Engineer: The target is an HPr family phosphocarrier protein from Eubacteriales.

Target sequence: MLIKEITITNPQGLQSKSAALFIQKASGYKASIWIANGERKANGKSLLGVLSLGIGKGTVVSLQVEGEDEAEAASELESYLLSDMGENN

Starting minibinder: SNRERARMVSNLVERLVAIVREGAPDAKPDQLERLDRLLTRLVLADIAGDARKVYKIAQKIRDLFKEVERQEKYNQTEEVARGVKALM

Here is the predicted structure of the unmutated complex.
């Protein structure tokens, strides 16, 4: 199990498009993926769950990944969350 | 137009998020899972610019909303009937 704390710097945060792209990436892994905003936690493979967390710029999220491909999943998802999250389509 | 499509997608996203935040009182777990998958596919199709897929998926989401609405009316009817039976 890997846990990463990531500060969201993108001004849009995890909204519609950036969240959907996160879900697309997360769904490619066998690992269980959870993302938390404080005490609120959601399945990282659920778009509605992630959107309900209200993740904006400056939010410190906890990314929890557990499974056989957890290292690859955590690496890609952390890199994505630190990026511009699709602003340069 | 691309602007109208994006507005429709944004409106559907906002409605579904609001329903989830309110606790989705009458939606069944499998209905919520289907909505989640359809919404994800909708947003990804919009990003890809696939207008036909966006409108097709949007219609599936609207049909599922009607299914949930019918379930709410059924549940309310069952609650009233149960109350009447308890009085008899």
């Amino acid at each position: 199990m890997l846990i990463k704390e990531i500060t969201i710097t993108n001004p849009q945060g995890l909204q519609s498009k950036s969240a959907a792209l996160f879900i697309q990436k997360a769904s490619g892994y066998k690992a269980s993926i959870w993302i938390a905003n404080g005490e609120r936690k959601a399945n990282g493979k659920s778009l509605l769950g992630v959107l309900s967390l209200g993740i904006g710029k400056g939010t410190v999220v906890s990314l929890q990944v557990e499974g056989e491909d957890e290292a690859e999943a955590a690496s890609e998802l952390e890199s994505y969350l630190l990026s511009d999250m699709g602003e340069n389509n | 137009s691309n602007r109208e499509r994006a507005r429709m997608v944004s409106n559907l996203v906002e409605r579904l998020v609001a329903i989830v935040r309110e606790g989705a009182p009458d939606a069944k777990p499998d209905q919520l899972e289907r909505l989640d998958r359809l919404l994800t596919r909708l947003v990804l199709a919009d990003i890809a610019g696939d207008a036909r897929k966006v409108y097709k998926i949007a219609q599936k989401i609207r049909d599922l909303f009607k299914e949930v609405e019918r379930q709410e009316k059924y549940n309310q009817t069952e609650e009233v009937a149960r109350g009447v039976k308890a009085l008899m």

Analyst: All structures and outcomes here are computed predictions, not measurements.

Engineer: With the starting binder as the template, what does R21K/K66E/V84L do?

Analyst: Predicted binding is about the same, so the template stays. In binder helix 1, K21 touches target S52 as arginine does, without the close approach to the like-charged target R40. Binder D36, however, loses a hydrogen bond to the target L48 backbone. Positions 66 and 84 make no lasting contact.

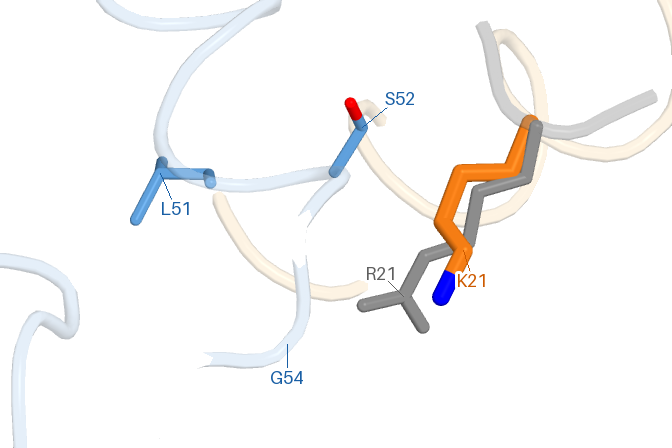
R21K near target L51, S52 and G54, with the old side chain gray, the new one orange and target residues blue. Here and below, any dashes link polar atoms that lie close in one sampled model; the text goes by what most predictions agree on, which may be fewer bonds.

Engineer: What about R15N?

Analyst: It leaves predicted binding essentially unchanged and is not kept. Neither side chain at this helix 1 position consistently reaches the target.

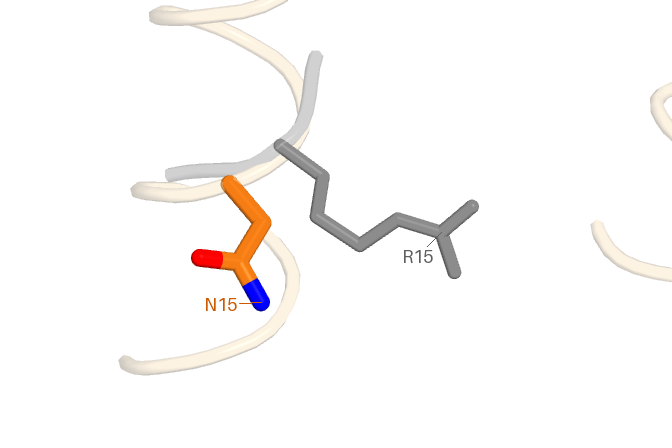
R15N, with no target residue close enough to draw.

Engineer: And D36E, in helix 2?

Analyst: That is predicted to diminish binding sharply. Binder D36 hydrogen-bonds to target S46 and the backbone of L47 and L48, whereas the glutamate design cannot be placed reliably. The charge is the same, so the extra length probably spoils that geometry.

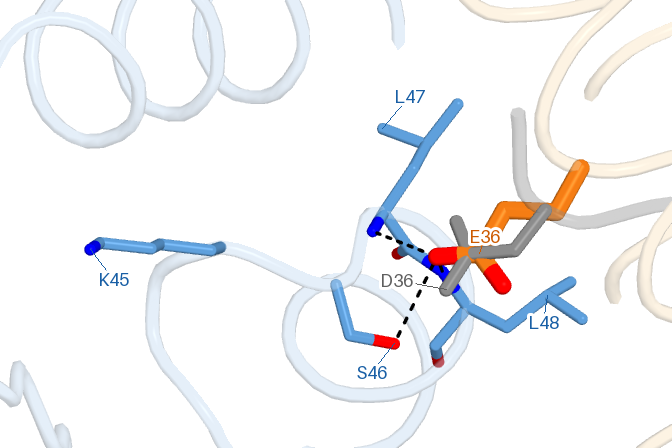
D36E beside target K45, S46, L47 and L48.

Engineer: How does V17S fare?

Analyst: It is predicted to boost binding and becomes the template. In helix 1, V17 rests against target L51, while serine only grazes L48 and L51. Binder D36 gains contact with target L47, and binder R21 leaves target R40 and S52. The smaller residue may let its neighbors settle better.

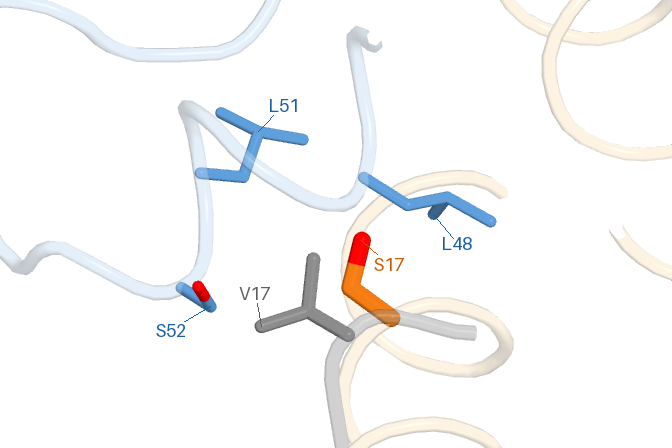
V17S with target L48, L51 and S52.

Engineer: What comes of R21Y/L39F/L44S?

Analyst: Predicted binding is greatly diminished. In the template, R21 has no stable contact, while helix 2 sets L39 against target L48 and L44 against target A20, L21 and Q24. The new design has no dependable bound arrangement. Replacing those leucines may disrupt hydrophobic packing, but no substitution is isolated.

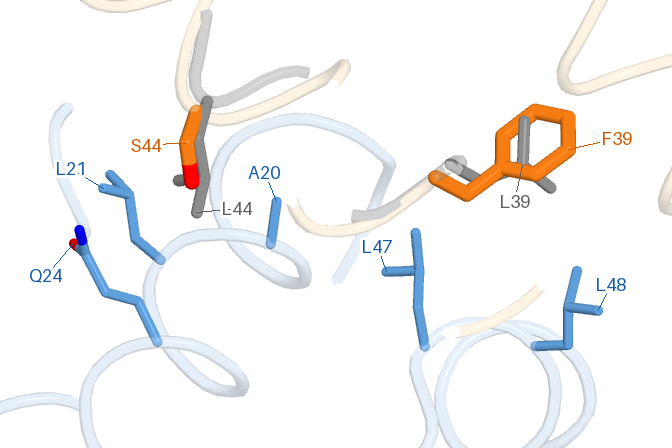
L44S and L39F laid onto the template's pose, with target A20, L21, Q24, L47 and L48.

Engineer: And S17F/T40L/L44T?

Analyst: This design is predicted to diminish binding severely. F17 reaches target L48, L51 and S52, and L40 adds target A20 to the I23 contact. But T44 only brushes target Q24, giving up leucine's packing, and binder V20 loses target L48. Those losses may outweigh the additions.

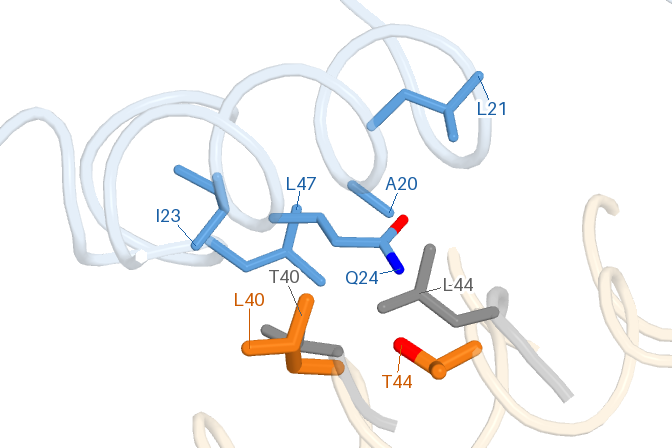
T40L and L44T with target A20, L21, I23, Q24 and L47.

Engineer: What does D36N/L39M/V43E do?

Analyst: It greatly diminishes predicted binding. N36 keeps the backbone hydrogen bonds but loses the one to target S46, and binder positions 35 and 39 stop packing against target L48. E43 retains valine's contact with target A20, adding a hydrogen bond to S16 and a salt bridge with K17, which apparently cannot compensate.

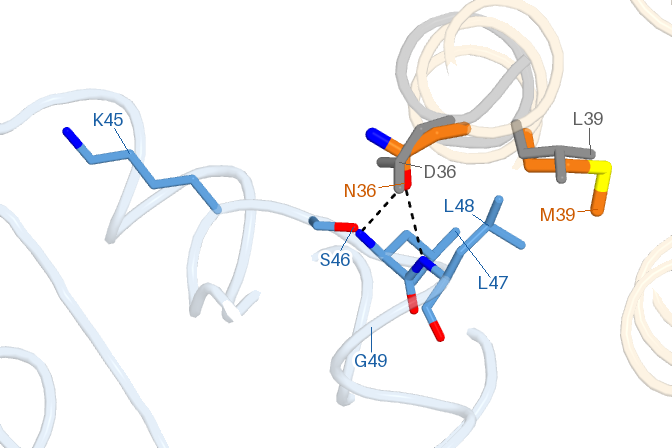
D36N and L39M beside target K45 through G49.

Engineer: How about T40V/V68I?

Analyst: The pair is predicted to boost binding, and both enter the template. V40 keeps threonine's contact with target I23 and adds L47. A methyl in place of a hydroxyl may suit that nonpolar patch, though I68, away from the interface in helix 3, could also contribute.

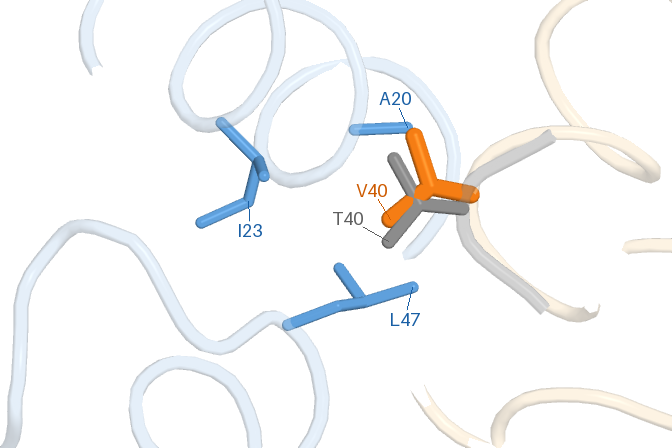
T40V with target A20, I23 and L47.

Engineer: What if S17V restores the starting residue?

Analyst: Predicted binding diminishes, so serine stays. Valine turns a light touch on target L51 into packing, but binder V20 loses target L48. Bulk here seems to cost a neighboring contact.

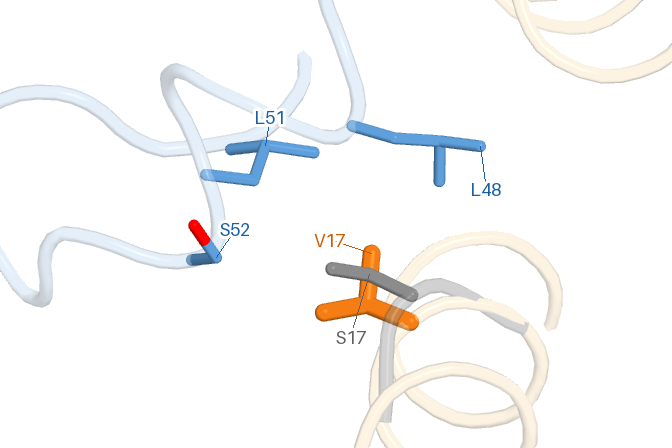
S17V with target L48, L51 and S52.

Engineer: And V20A?

Analyst: That substitution alone is predicted to diminish binding steeply. From helix 1, V20 lies against target L48, which alanine hardly reaches. This suggests that covering the leucine matters.

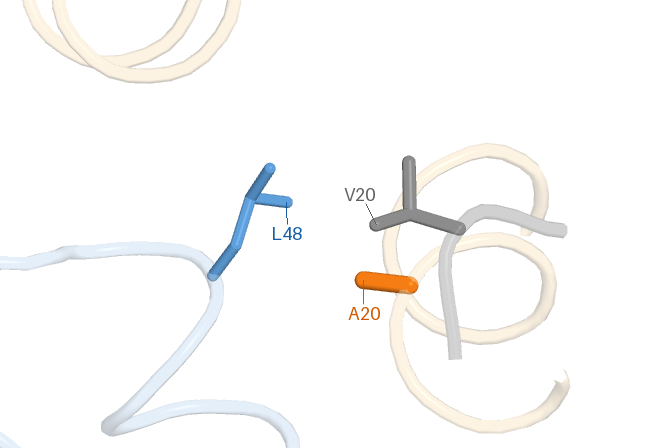
V20A beside target L48.

Engineer: What happens with V13I/E14D, also in helix 1?

Analyst: Binding is predicted to diminish greatly. V13 skims target S16 and L51, and E14 has no regular partner. Afterward, I13 presses against target S16 and D14 hydrogen-bonds to it. The binder also shifts on the target, perhaps into a poorer overall fit.

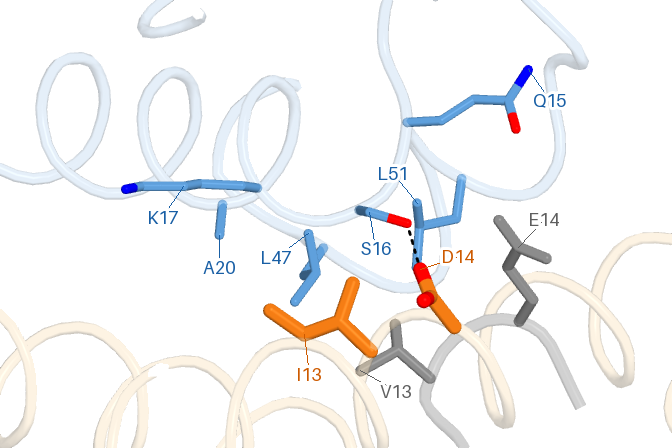
V13I and E14D with target Q15, S16, K17, A20, L47 and L51.

Engineer: And L32S/L44I/I47Q, in helix 2?

Analyst: Together they sharply diminish predicted binding. S32 loses leucine's faint contact with target L48, while position 44 still meets target Q24 and position 47 still meets K17 and L21. The contacts explain little, although polar glutamine may suit target L21 less well.

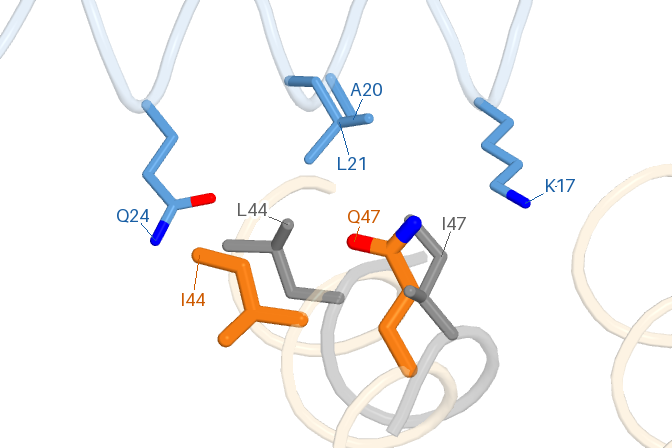
I47Q and L44I with target K17, A20, L21 and Q24.

Engineer: How does S17V/D26F/V40T compare?

Analyst: Predicted binding is heavily diminished. V17 again leans on target L51, and position 26 stays out of contact. T40 loses target I23 and scarcely meets L47. Binder L39 gains target L47, but D36 stops packing against it, and binder L35 loses target L48. S17V, unfavorable alone, probably contributes.

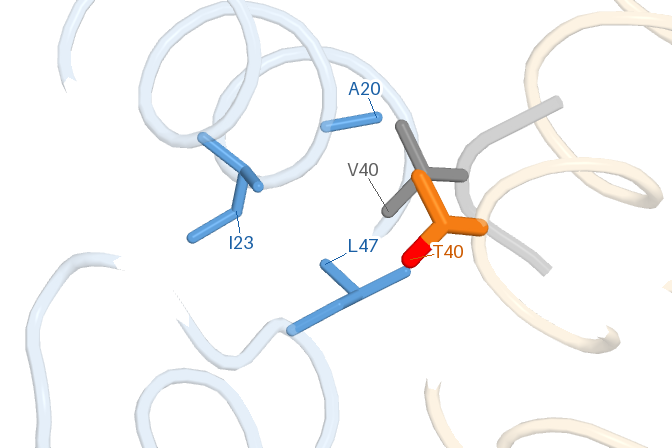
V40T with target A20, I23 and L47.

Engineer: What about S17V/E79K?

Analyst: It is predicted to diminish binding by a wide margin. Valine replaces serine's glancing contacts with packing against target L51, while position 79, in helix 4, engages the target in neither form. The contacts do not explain why this fares worse than S17V alone.

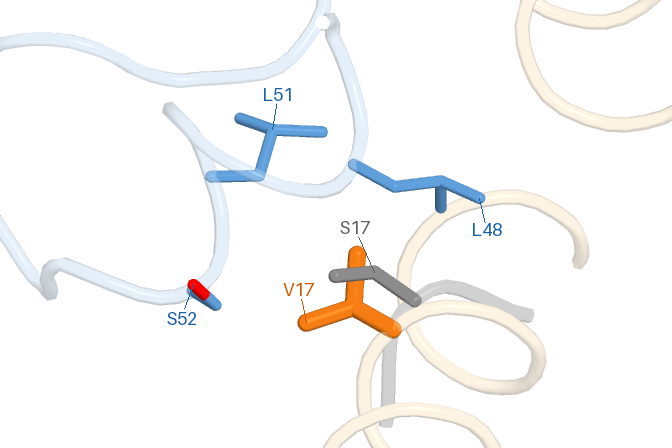
S17V near target L48, L51 and S52.

Engineer: And V40T/L42A/E69G?

Analyst: This combination is predicted to boost binding and becomes the template. T40 holds target I23 and L47 as valine does. Position 42 in helix 2 and loop position 69 have no persistent contact before or after. Binder S10 gains a hydrogen bond to target K17, R21 meets target L51, and L39 trades target L48 for L47, while L35 loses L48. The benefit may be indirect and cannot be assigned to one substitution.

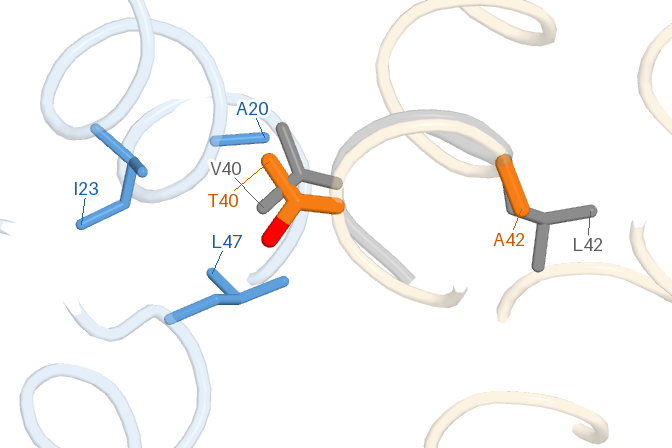
V40T and L42A with target A20, I23 and L47.

Engineer: What does L32S/V43A/I47K do?

Analyst: It strongly diminishes predicted binding. Position 32 still grazes target L48, but A43 meets target S16 instead of K17 and A20. K47 exchanges target L21 for packing and a backbone hydrogen bond at G86, while staying against K17. Despite new hydrogen bonds to target S16, binder D46 loses its salt bridge with target K17, and T40 loses target L47. Lost packing and adjacent positive charges are plausible causes.

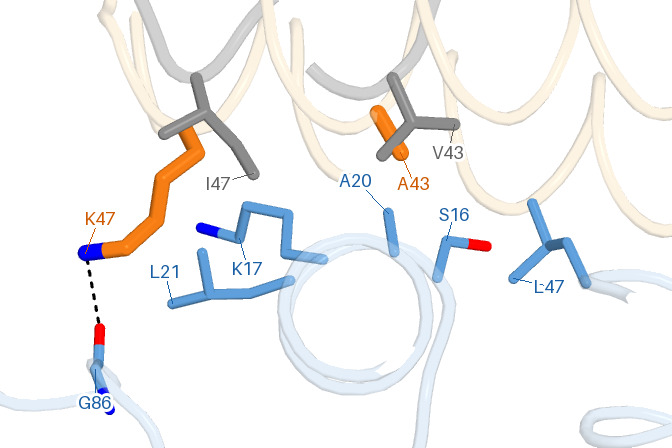
I47K and V43A with target S16, K17, A20, L21, L47 and G86.

Engineer: Which design is best overall?

Analyst: The one carrying V17S/L42A/V68I/E69G, with position 40 back at threonine. Together these are predicted to boost binding greatly over the start.

Final sequence: SNRERARMVSNLVERLSAIVREGAPDAKPDQLERLDRLLTRAVLADIAGDARKVYKIAQKIRDLFKEIGRQEKYNQTEEVARGVKALM

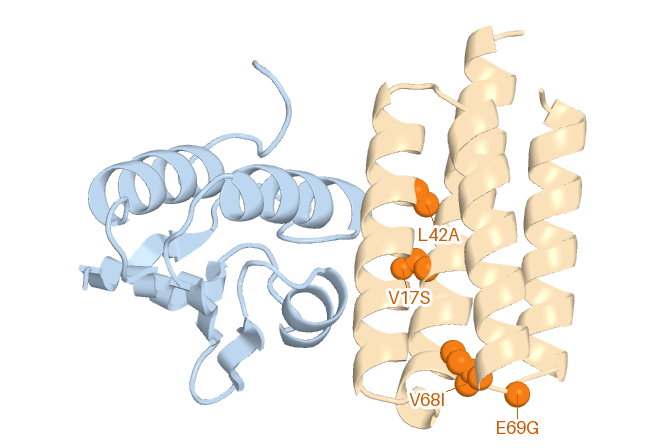
The final complex, with the target pale blue, the binder pale orange and side chains that differ from the start as orange spheres.

Engineer: What does this target want from a binder?

Analyst: The predictions favor a short polar anchor amid hydrophobic packing. Single substitutions support binder D36 for hydrogen bonds to target S46 and the L47 and L48 backbone, V20 for covering target L48, and serine over valine at binder position 17.

Along helix 2, the favored design puts L39 on target L47, T40 on I23 and L47, V43 on K17 and A20, L44 on A20 and Q24, and I47 on K17 and L21. Aliphatic side chains seem to suit this face, with threonine or valine at 40, though that evidence comes from combined substitutions. Binder S10 and D46 give target K17 polar partners, and binder R21 rests on target L51.

The predictions argue against lengthening D36 or shrinking V20 and, less certainly, against polar or charged residues at binder positions 43, 44 and 47. They also disfavor new contacts gained at the expense of the existing fit.